The starting design was a nanobody (VHH) modelled against a sugar fermentation stimulation protein homolog, which it met with both its CDR loops and one face of its framework. Every structure and outcome described here was computed rather than measured. Residues are numbered sequentially along each chain, not by an antibody scheme.

Target sequence: MIFNYDIRFGSFIKRPNRFIAHIDLDGQEIISHVPNTGRMHELLIPGTCVLLSYHPSEKRKTKYELRMVKKNDKWFSIDSQLPNALAYEAISKGVIEELKGYTEIKREVKYQNSRFDLQLSGDNQLCFVEVKGVTLEKEGWSYFPDAPTERGRKHIDELIHAVRSGYRAVLLFIVQFEQAKGFSPNKVTDPAFAAKLKEAIEAGVEVLSYGCMITPEEIKVVDKIPIIV

Starting nanobody: QVQLQESGGGLVQAGGSLRLSCTTSGFTVSTYATSWFRQAPGEEREFVGRIEGRTDTTRYADSVKGRFTISRDNAKNTFYLQMNSLKTEDTAVYYCAAVDAEEQFSYWGQGTQVTVSS

Predicted complex (target, then binder):
């Protein structure tokens, strides 16, 4: 995915609430929208280099959008809605080896009482996919979630139900930073999520993790990341 | 009218082998993803393995990997589960299932009992 944004580089000052951040942009304190309600305490540290997109439209009250945060000389994409689009693009281009062979991809699909991010189909094959973005990094390893997530556990239950109903079901983690060594559930922060993930694997849900190449101008899914549950 | 029927269940000693068949009608087996499931008394239905439609990609539950093999015979409209090195914990009713992607619907067989004695 190539971005055509008007890019600005700044320095993080503070995050007064989950929706906005204050950024030092060339000596001026500006307010930016934050497209991620997660904690991100390990990323949003005063003085940290950030990448903004500038939207000079007079209809927006916040003209800046926080896109990326620099940590340990790496860009981290923090847009929580972007992983679904990245997964769609990657599956369409055949980047995700395990998800090749489908001829149609639908987004935001209802199945009975469940809603999945993607449905893959073709030749009487059907696969439901739930996508999770991953920004939590510790010593090169990626973890999900960064805070306890009842909603995330519910999504796993929906995938388990789909498998028990005879469908293929996949939980796909998109790691929003480069060169992650591996992926694991965050057992310290959300032990119930970790247990639910193990239950899903035993029930027949497939769990995949893929990393990205990230520049200021481009994000794309590139390589499979090892999973340790 | 889509129908699936399992056969080949029975009693077998631990360490033995058994081949289950899933005979299908109303669809072409080479184009459908087909799965095997099992259910022991008082347990939830457990995934055993799947063969994808035209790709023939197979996937197995960890508990049976290396011991069970899914195959198909397109001429006979039949899927197989070859079960080797059977254990008492493999005792269950075994089901085959197929997916209709256009209708978002799965078809199930009636099940066949497999009993593994020590």
């Amino acid at each position: 995915m190539i971005f055509n944004y008007d890019i600005r580089f700044g320095s993080f000052i503070k995050r007064p609430n989950r929706f906005i951040a204050h950024i030092d942009l060339d000596g001026q304190e500006i307010i930016s929208h934050v497209p991620n309600t997660g904690r991100m305490h390990e990323l949003l540290i005063p003085g940290t280099c950030v990448l903004l997109s500038y939207h000079p439209s007079e209809k927006r009250k916040t003209k800046y959008e926080l896109r990326m945060v620099k940590k340990n000389d790496k860009w981290f994409s923090i847009d929580s809605q972007l992983p679904n689009a990245l997964a769609y693009e990657a599956i369409s281009k055949g980047v995700i080896e395990e998800l090749k062979g489908y001829t149609e991809i639908k987004r935001e699909v209802k199945y009975q009482n469940s809603r999945f991010d993607l449905q893959l189909s073709g030749d009487n094959q059907l696969c439901f996919v739930e996508v999770k973005g991953v920004t939590l990094e510790k010593e090169g390893w990626s973890y999900f979630p960064d805070a306890p997530t009842e909603r995330g556990r519910k999504h796993i239950d929906e995938l388990i139900h789909a498998v028990r109903s005879g469908y293929r079901a996949v939980l796909l983690f998109i790691v929003q930073f480069e060169q992650a060594k591996g992926f694991s559930p965050n057992k310290v922060t959300d032990p119930a999520f970790a247990a639910k993930l193990k239950e899903a694997i035993e029930a027949g849900v497939e769990v995949l993790s893929y990393g990205c190449m990230i520049t200021p101008e481009e994000i794309k899914v590139v390589d499979k990341i090892p999973i340790i549950v | 009218q889509v129908q699936l029927q399992e056969s080949g269940g029975g009693l077998v000693q631990a360490g033995g082998s058994l081949r289950l068949s899933c005979t299908t009608s109303g669809f072409t087996v080479s184009t459908y993803a087909t799965s095997w499931f099992r259910q022991a008394p008082g347990e939830e239905r457990e995934f055993v393995g799947r063969i994808e439609g035209r790709t023939d990609t197979t996937r197995y539950a960890d508990s049976v990997k290396g011991r069970f093999t899914i195959s198909r015979d397109n001429a006979k409209n039949t899927f197989y589960l070859q079960m080797n090195s059977l254990k008492t914990e493999d005792t269950a009713v075994y089901y085959c299932a197929a997916v209709d992607a256009e209708e978002q619907f799965s078809y199930w067989g009636q099940g066949t009992q497999v009993t593994v004695s020590s």

The nanobody's CDR3 lay across target residues N124, L126, S165 and Y167, and Y32 of CDR1 also rested on N124. In CDR2, E52, R54 and R59 formed salt bridges with the target's R168, D123 and E206, respectively. Framework residues F37, E44 and W108 covered the target from V163 to G166, while F47 sat against its G204. Each variant was made from, and compared with, the best design up to that point, termed the baseline.

After G53A+Q104L, the binder showed a predicted gain in affinity over the starting design. In CDR2, G53 had only grazed target Q125, whereas alanine packed against it and formed a backbone hydrogen bond. In CDR3, L104 gave up the glutamine's contact with target Y111 and hydrogen bond to Q119, settling against L126 while keeping the backbone bond to Y167. The salt bridge from binder E52 to target R168 disappeared. Better nonpolar packing may have outweighed the polar losses, although neither swap could be credited alone. Both were carried forward.

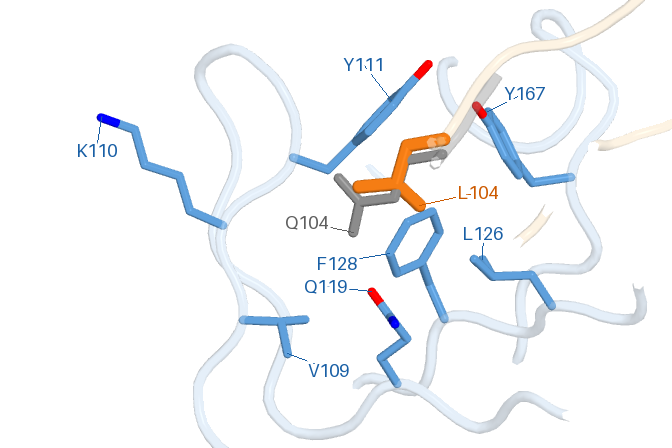
Q104L, with the old side chain in gray, the new one in orange and target residues, including Y111, Q119, L126 and Y167, in blue. Throughout, dashed lines are the polar contacts of just the one model drawn; only those that persist from model to model count as bonds in the text.

The computed affinity conferred by F105T exceeded that of the baseline. This CDR3 phenylalanine had engaged target Y167 through its backbone, and the threonine only brushed the same residue, so the contacts did not explain the gain. Possibly a small polar side chain suited a position where the ring had found no packing partner on the target. T105 joined the baseline.

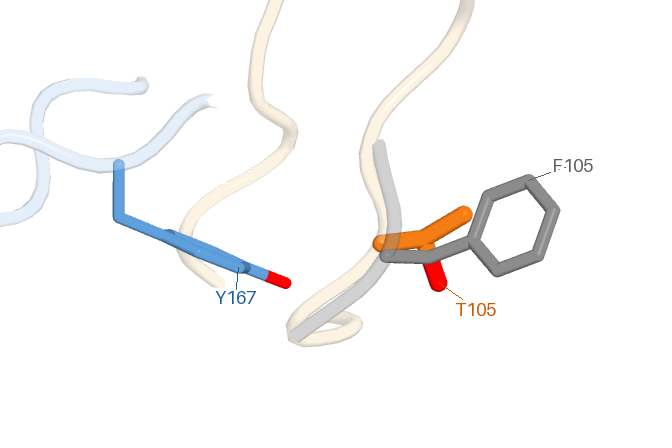
F105T beside target Y167.

With V99Y engineered into the binder, the target was predicted to find it a far looser partner. The CDR3 valine had rested against target Y167, and with tyrosine the complex could not be modelled reliably. The likeliest inference was that a space suited to a compact hydrophobic group could not hold an aromatic ring. Valine was retained.

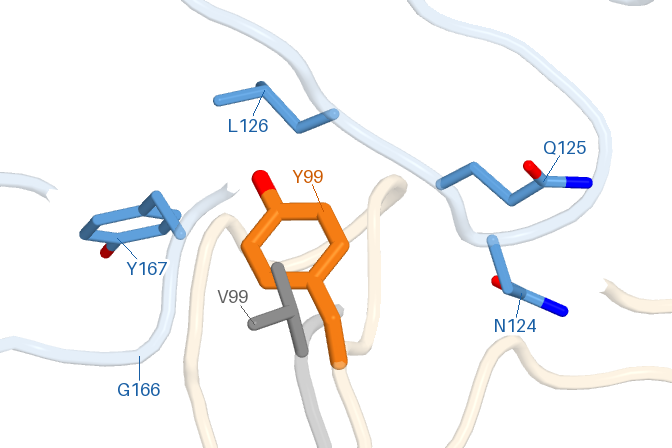
V99Y among target residues N124, L126 and Y167.

Swapping in T31L left the nanobody about as good a binder in the prediction. In CDR1, threonine had skimmed target D123 and N124, while leucine made a backbone hydrogen bond to N124. Such a bond needs no particular side chain, consistent with a peripheral role for this one. The swap was not adopted.

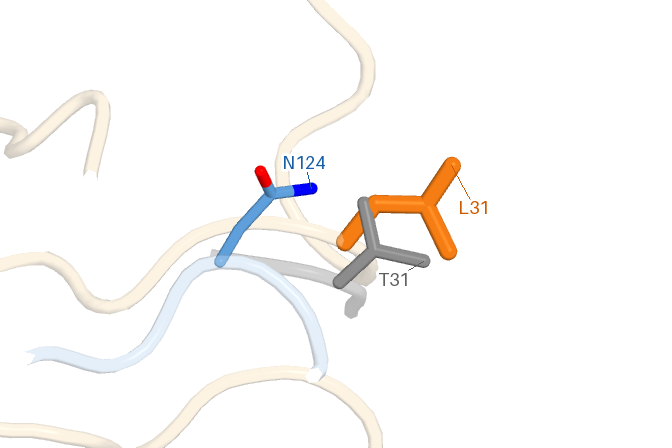
T31L next to target N124.

What A33Y+A53Y did was sharply reduce predicted binding. A33 in CDR1 had lightly touched target N124 and Q125, and A53 in CDR2 had packed and hydrogen-bonded against Q125. No dependable binding mode emerged with the tyrosines. Crowding against this stretch of the target was plausible, though either swap might have been responsible, and both alanines stayed.

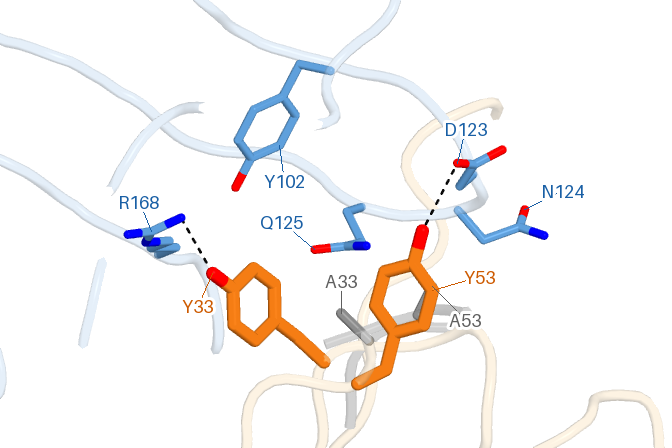
A33Y+A53Y with target residues including D123, N124 and Q125.

After T34L+R54N, modelled affinity rose above the baseline. Position 34 in CDR1 made no persistent target contact with either side chain. In CDR2, N54 exchanged the arginine's salt bridge to target D123 for a hydrogen bond, still packed against that residue, and also bonded to the backbone of target G101. A short amide may fit these neighbouring loops better than a long, flexible arginine, although an indirect effect of L34 could not be excluded. The pair entered the baseline.

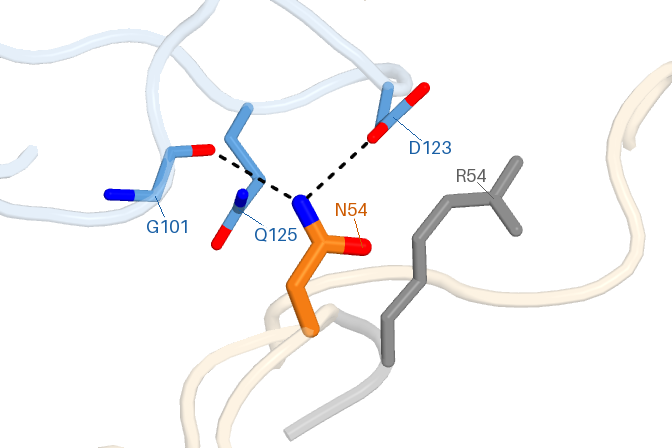
R54N with target G101, D123 and Q125.

The predicted affinity conferred by R50D+E52Q trailed far behind that of the baseline. Both CDR2 residues had lain against target R168, R50 bringing a like charge close and E52 supplying a salt bridge, which had re-formed in this baseline. Removing the repulsion might seem favorable, yet the variant could not be placed on the target with confidence. Lost packing or a disturbed network of charges may have been the cause, and neither swap was kept.

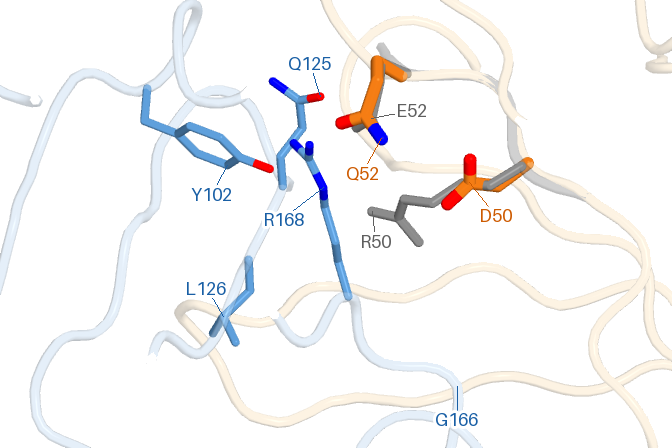
R50D+E52Q laid onto the baseline's pose, near target Q125, L126 and R168.

Once S106N was introduced, the target was expected to find the binder a much looser partner. Serine and asparagine at this CDR3 position both hydrogen-bonded to the backbone of target S165, so the contacts left the loss unexplained. The larger amide may have been harder to accommodate so close to the target's main chain. Serine remained.

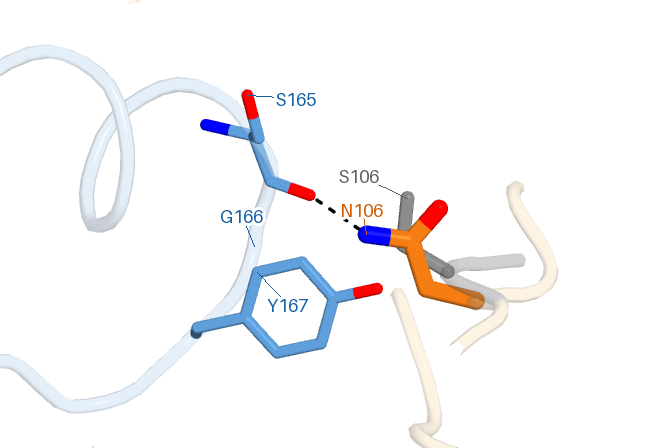
S106N alongside target S165, G166 and Y167.

Swapping in E52D left predicted binding about equal to the baseline. The shorter CDR2 acid lost the glutamate's packing and salt bridge with target R168 and made only glancing contact with Q125. This suggested that the bridge contributed little net energy, as is common when water competes for charged groups. The baseline kept glutamate.

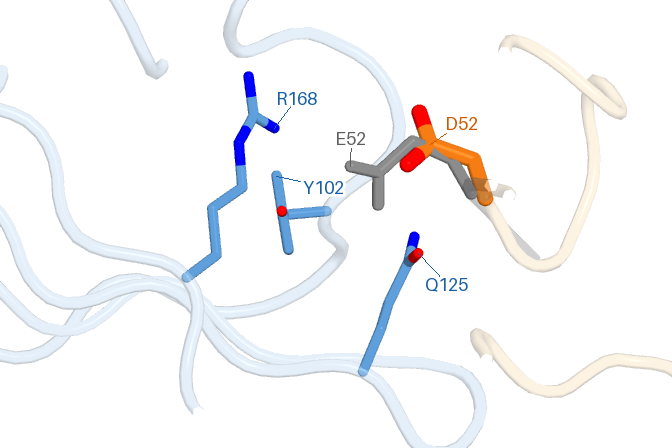
E52D with target Y102, Q125 and R168.

The effect of N54F+T105F was to reduce computed binding greatly. Binder N54 had hydrogen-bonded to target G101 and D123, and T105 by this stage had a backbone bond to target Y167, but the variant yielded no trustworthy arrangement. A phenyl ring cannot replace the amide's hydrogen bonds, and T105F reversed an earlier favorable swap, so both may have contributed. Both were set aside.

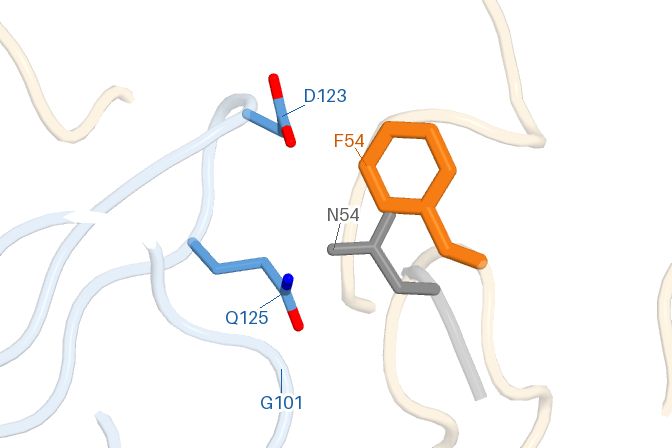
N54F near target G101, D123 and Q125.

After A101S+S106D, the binder showed a large predicted loss in affinity. Within CDR3, A101 had packed against target N124 and L126 and made a backbone bond to N124, while S106 had bonded to the backbone of target S165. The new complex was too uncertain for contacts to be assigned. Serine would add polarity beside a leucine, and a charged aspartate cannot donate a hydrogen bond to a backbone carbonyl, so either could have been costly. The baseline stood.

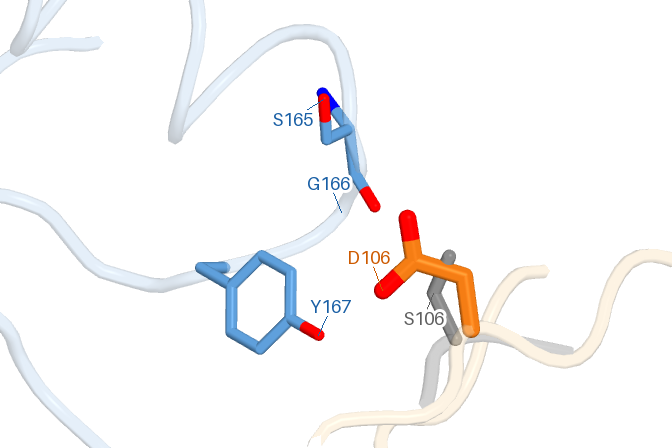
S106D laid onto the baseline's pose, with target S165, G166 and Y167.

The modelled affinity conferred by D100S+S106E fell far short of the baseline. D100 in CDR3 had scarcely reached target N124, whereas S106 had held the backbone of target S165, and again no reliable pose was found. Suspicion fell on the larger, charged residue at 106, although D100 might have helped shape the loop. Neither swap was retained.

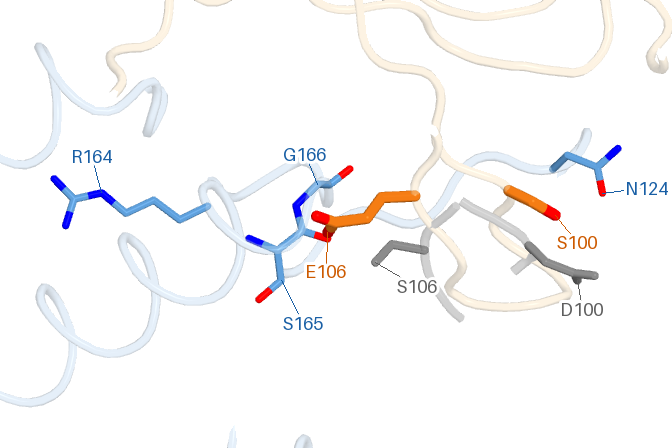
D100S+S106E with target N124, R164, S165 and G166.

With R59H+S106N built in, the nanobody was predicted to be a far looser partner for the target. In CDR2, H59 still lay against target E206 and no longer brought a like charge near R168, but the salt bridge to E206 passed to binder R50. N106 kept the bond to target S165, while framework E44 and W108 lost their packing on target R164 and S165, respectively. Because S106N alone had caused a large predicted loss, the histidine could not be judged separately. The pair was dropped.

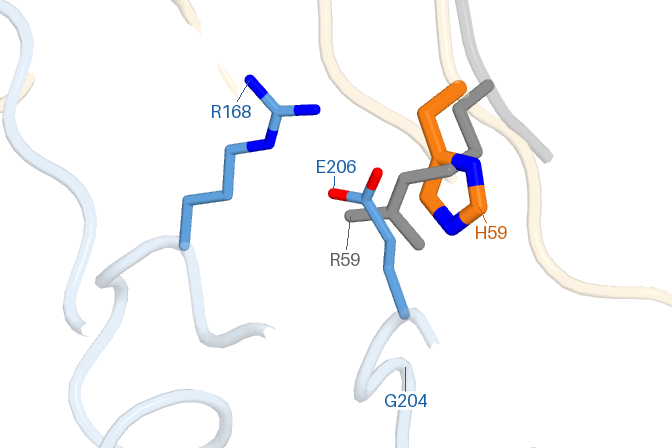
R59H with target R168, G204 and E206.

Swapping in T58V left the nanobody's expected affinity roughly unchanged. Neither residue at this CDR2 position touched the target consistently. Contacts shifted elsewhere: binder T31 gained a backbone bond to target N124, A53 moved its packing from target Q125 to N124, N54 bonded to the backbone of target D123 instead of its side chain, and A101 no longer packed against target L126. These shifts apparently balanced or mattered little, and threonine was kept.

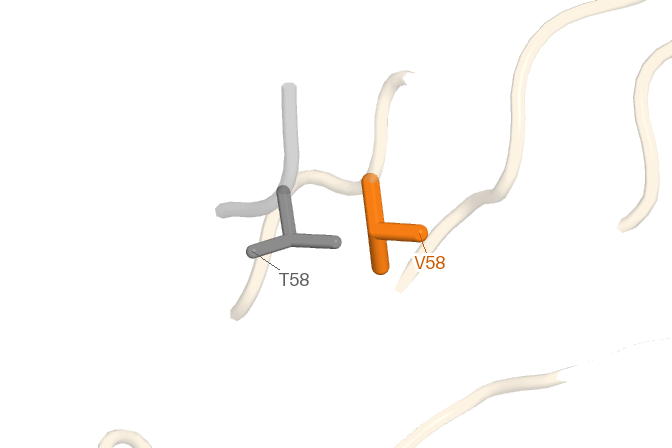
T58V, with no target residue close enough to be drawn.

The best design overall was therefore T34L+G53A+R54N+Q104L+F105T. Its predicted binding was far better than that of the starting design, and its interface was modelled with moderate confidence.

Final nanobody: QVQLQESGGGLVQAGGSLRLSCTTSGFTVSTYALSWFRQAPGEEREFVGRIEANTDTTRYADSVKGRFTISRDNAKNTFYLQMNSLKTEDTAVYYCAAVDAEELTSYWGQGTQVTVSS

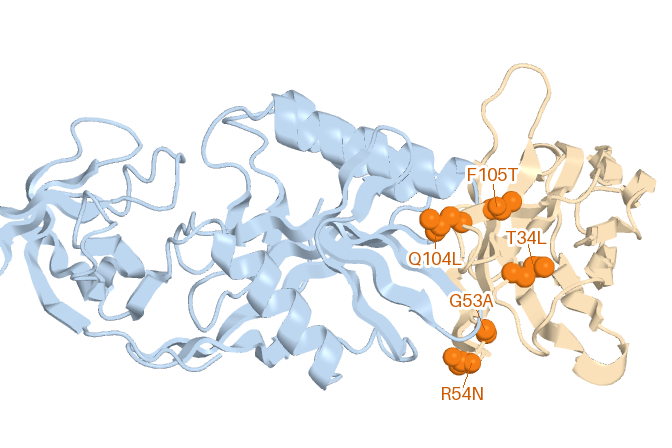
The whole final complex, with the target in pale blue, the binder in pale orange and the side chains that differ from the start as orange spheres.

Taken together, the predictions favored a CDR3 of compact side chains whose backbone could hydrogen-bond to target N124 and Y167. This meant valine at 99 against Y167, alanine at 101 and leucine at 104 against target L126, threonine rather than phenylalanine at 105, and serine at 106 beside target S165. In CDR2 they favored a small residue at 53 against target Q125 and a short hydrogen-bonding amide at 54 near G101 and D123, although the gains at 53, 54 and 104 were seen only in paired swaps. Binder R50 and R59 lay against target R168 and E206, and the aromatic Y32, F37, F47 and W108 provided packing that was never tested by a swap. The changes tried singly at binder positions 31, 52 and 58 made little difference. The predictions disfavored tyrosine at 99, the pairs that placed aromatic rings at 33, 53 or 54, the joint replacement of R50 and E52, and every variant that put a larger residue in place of S106.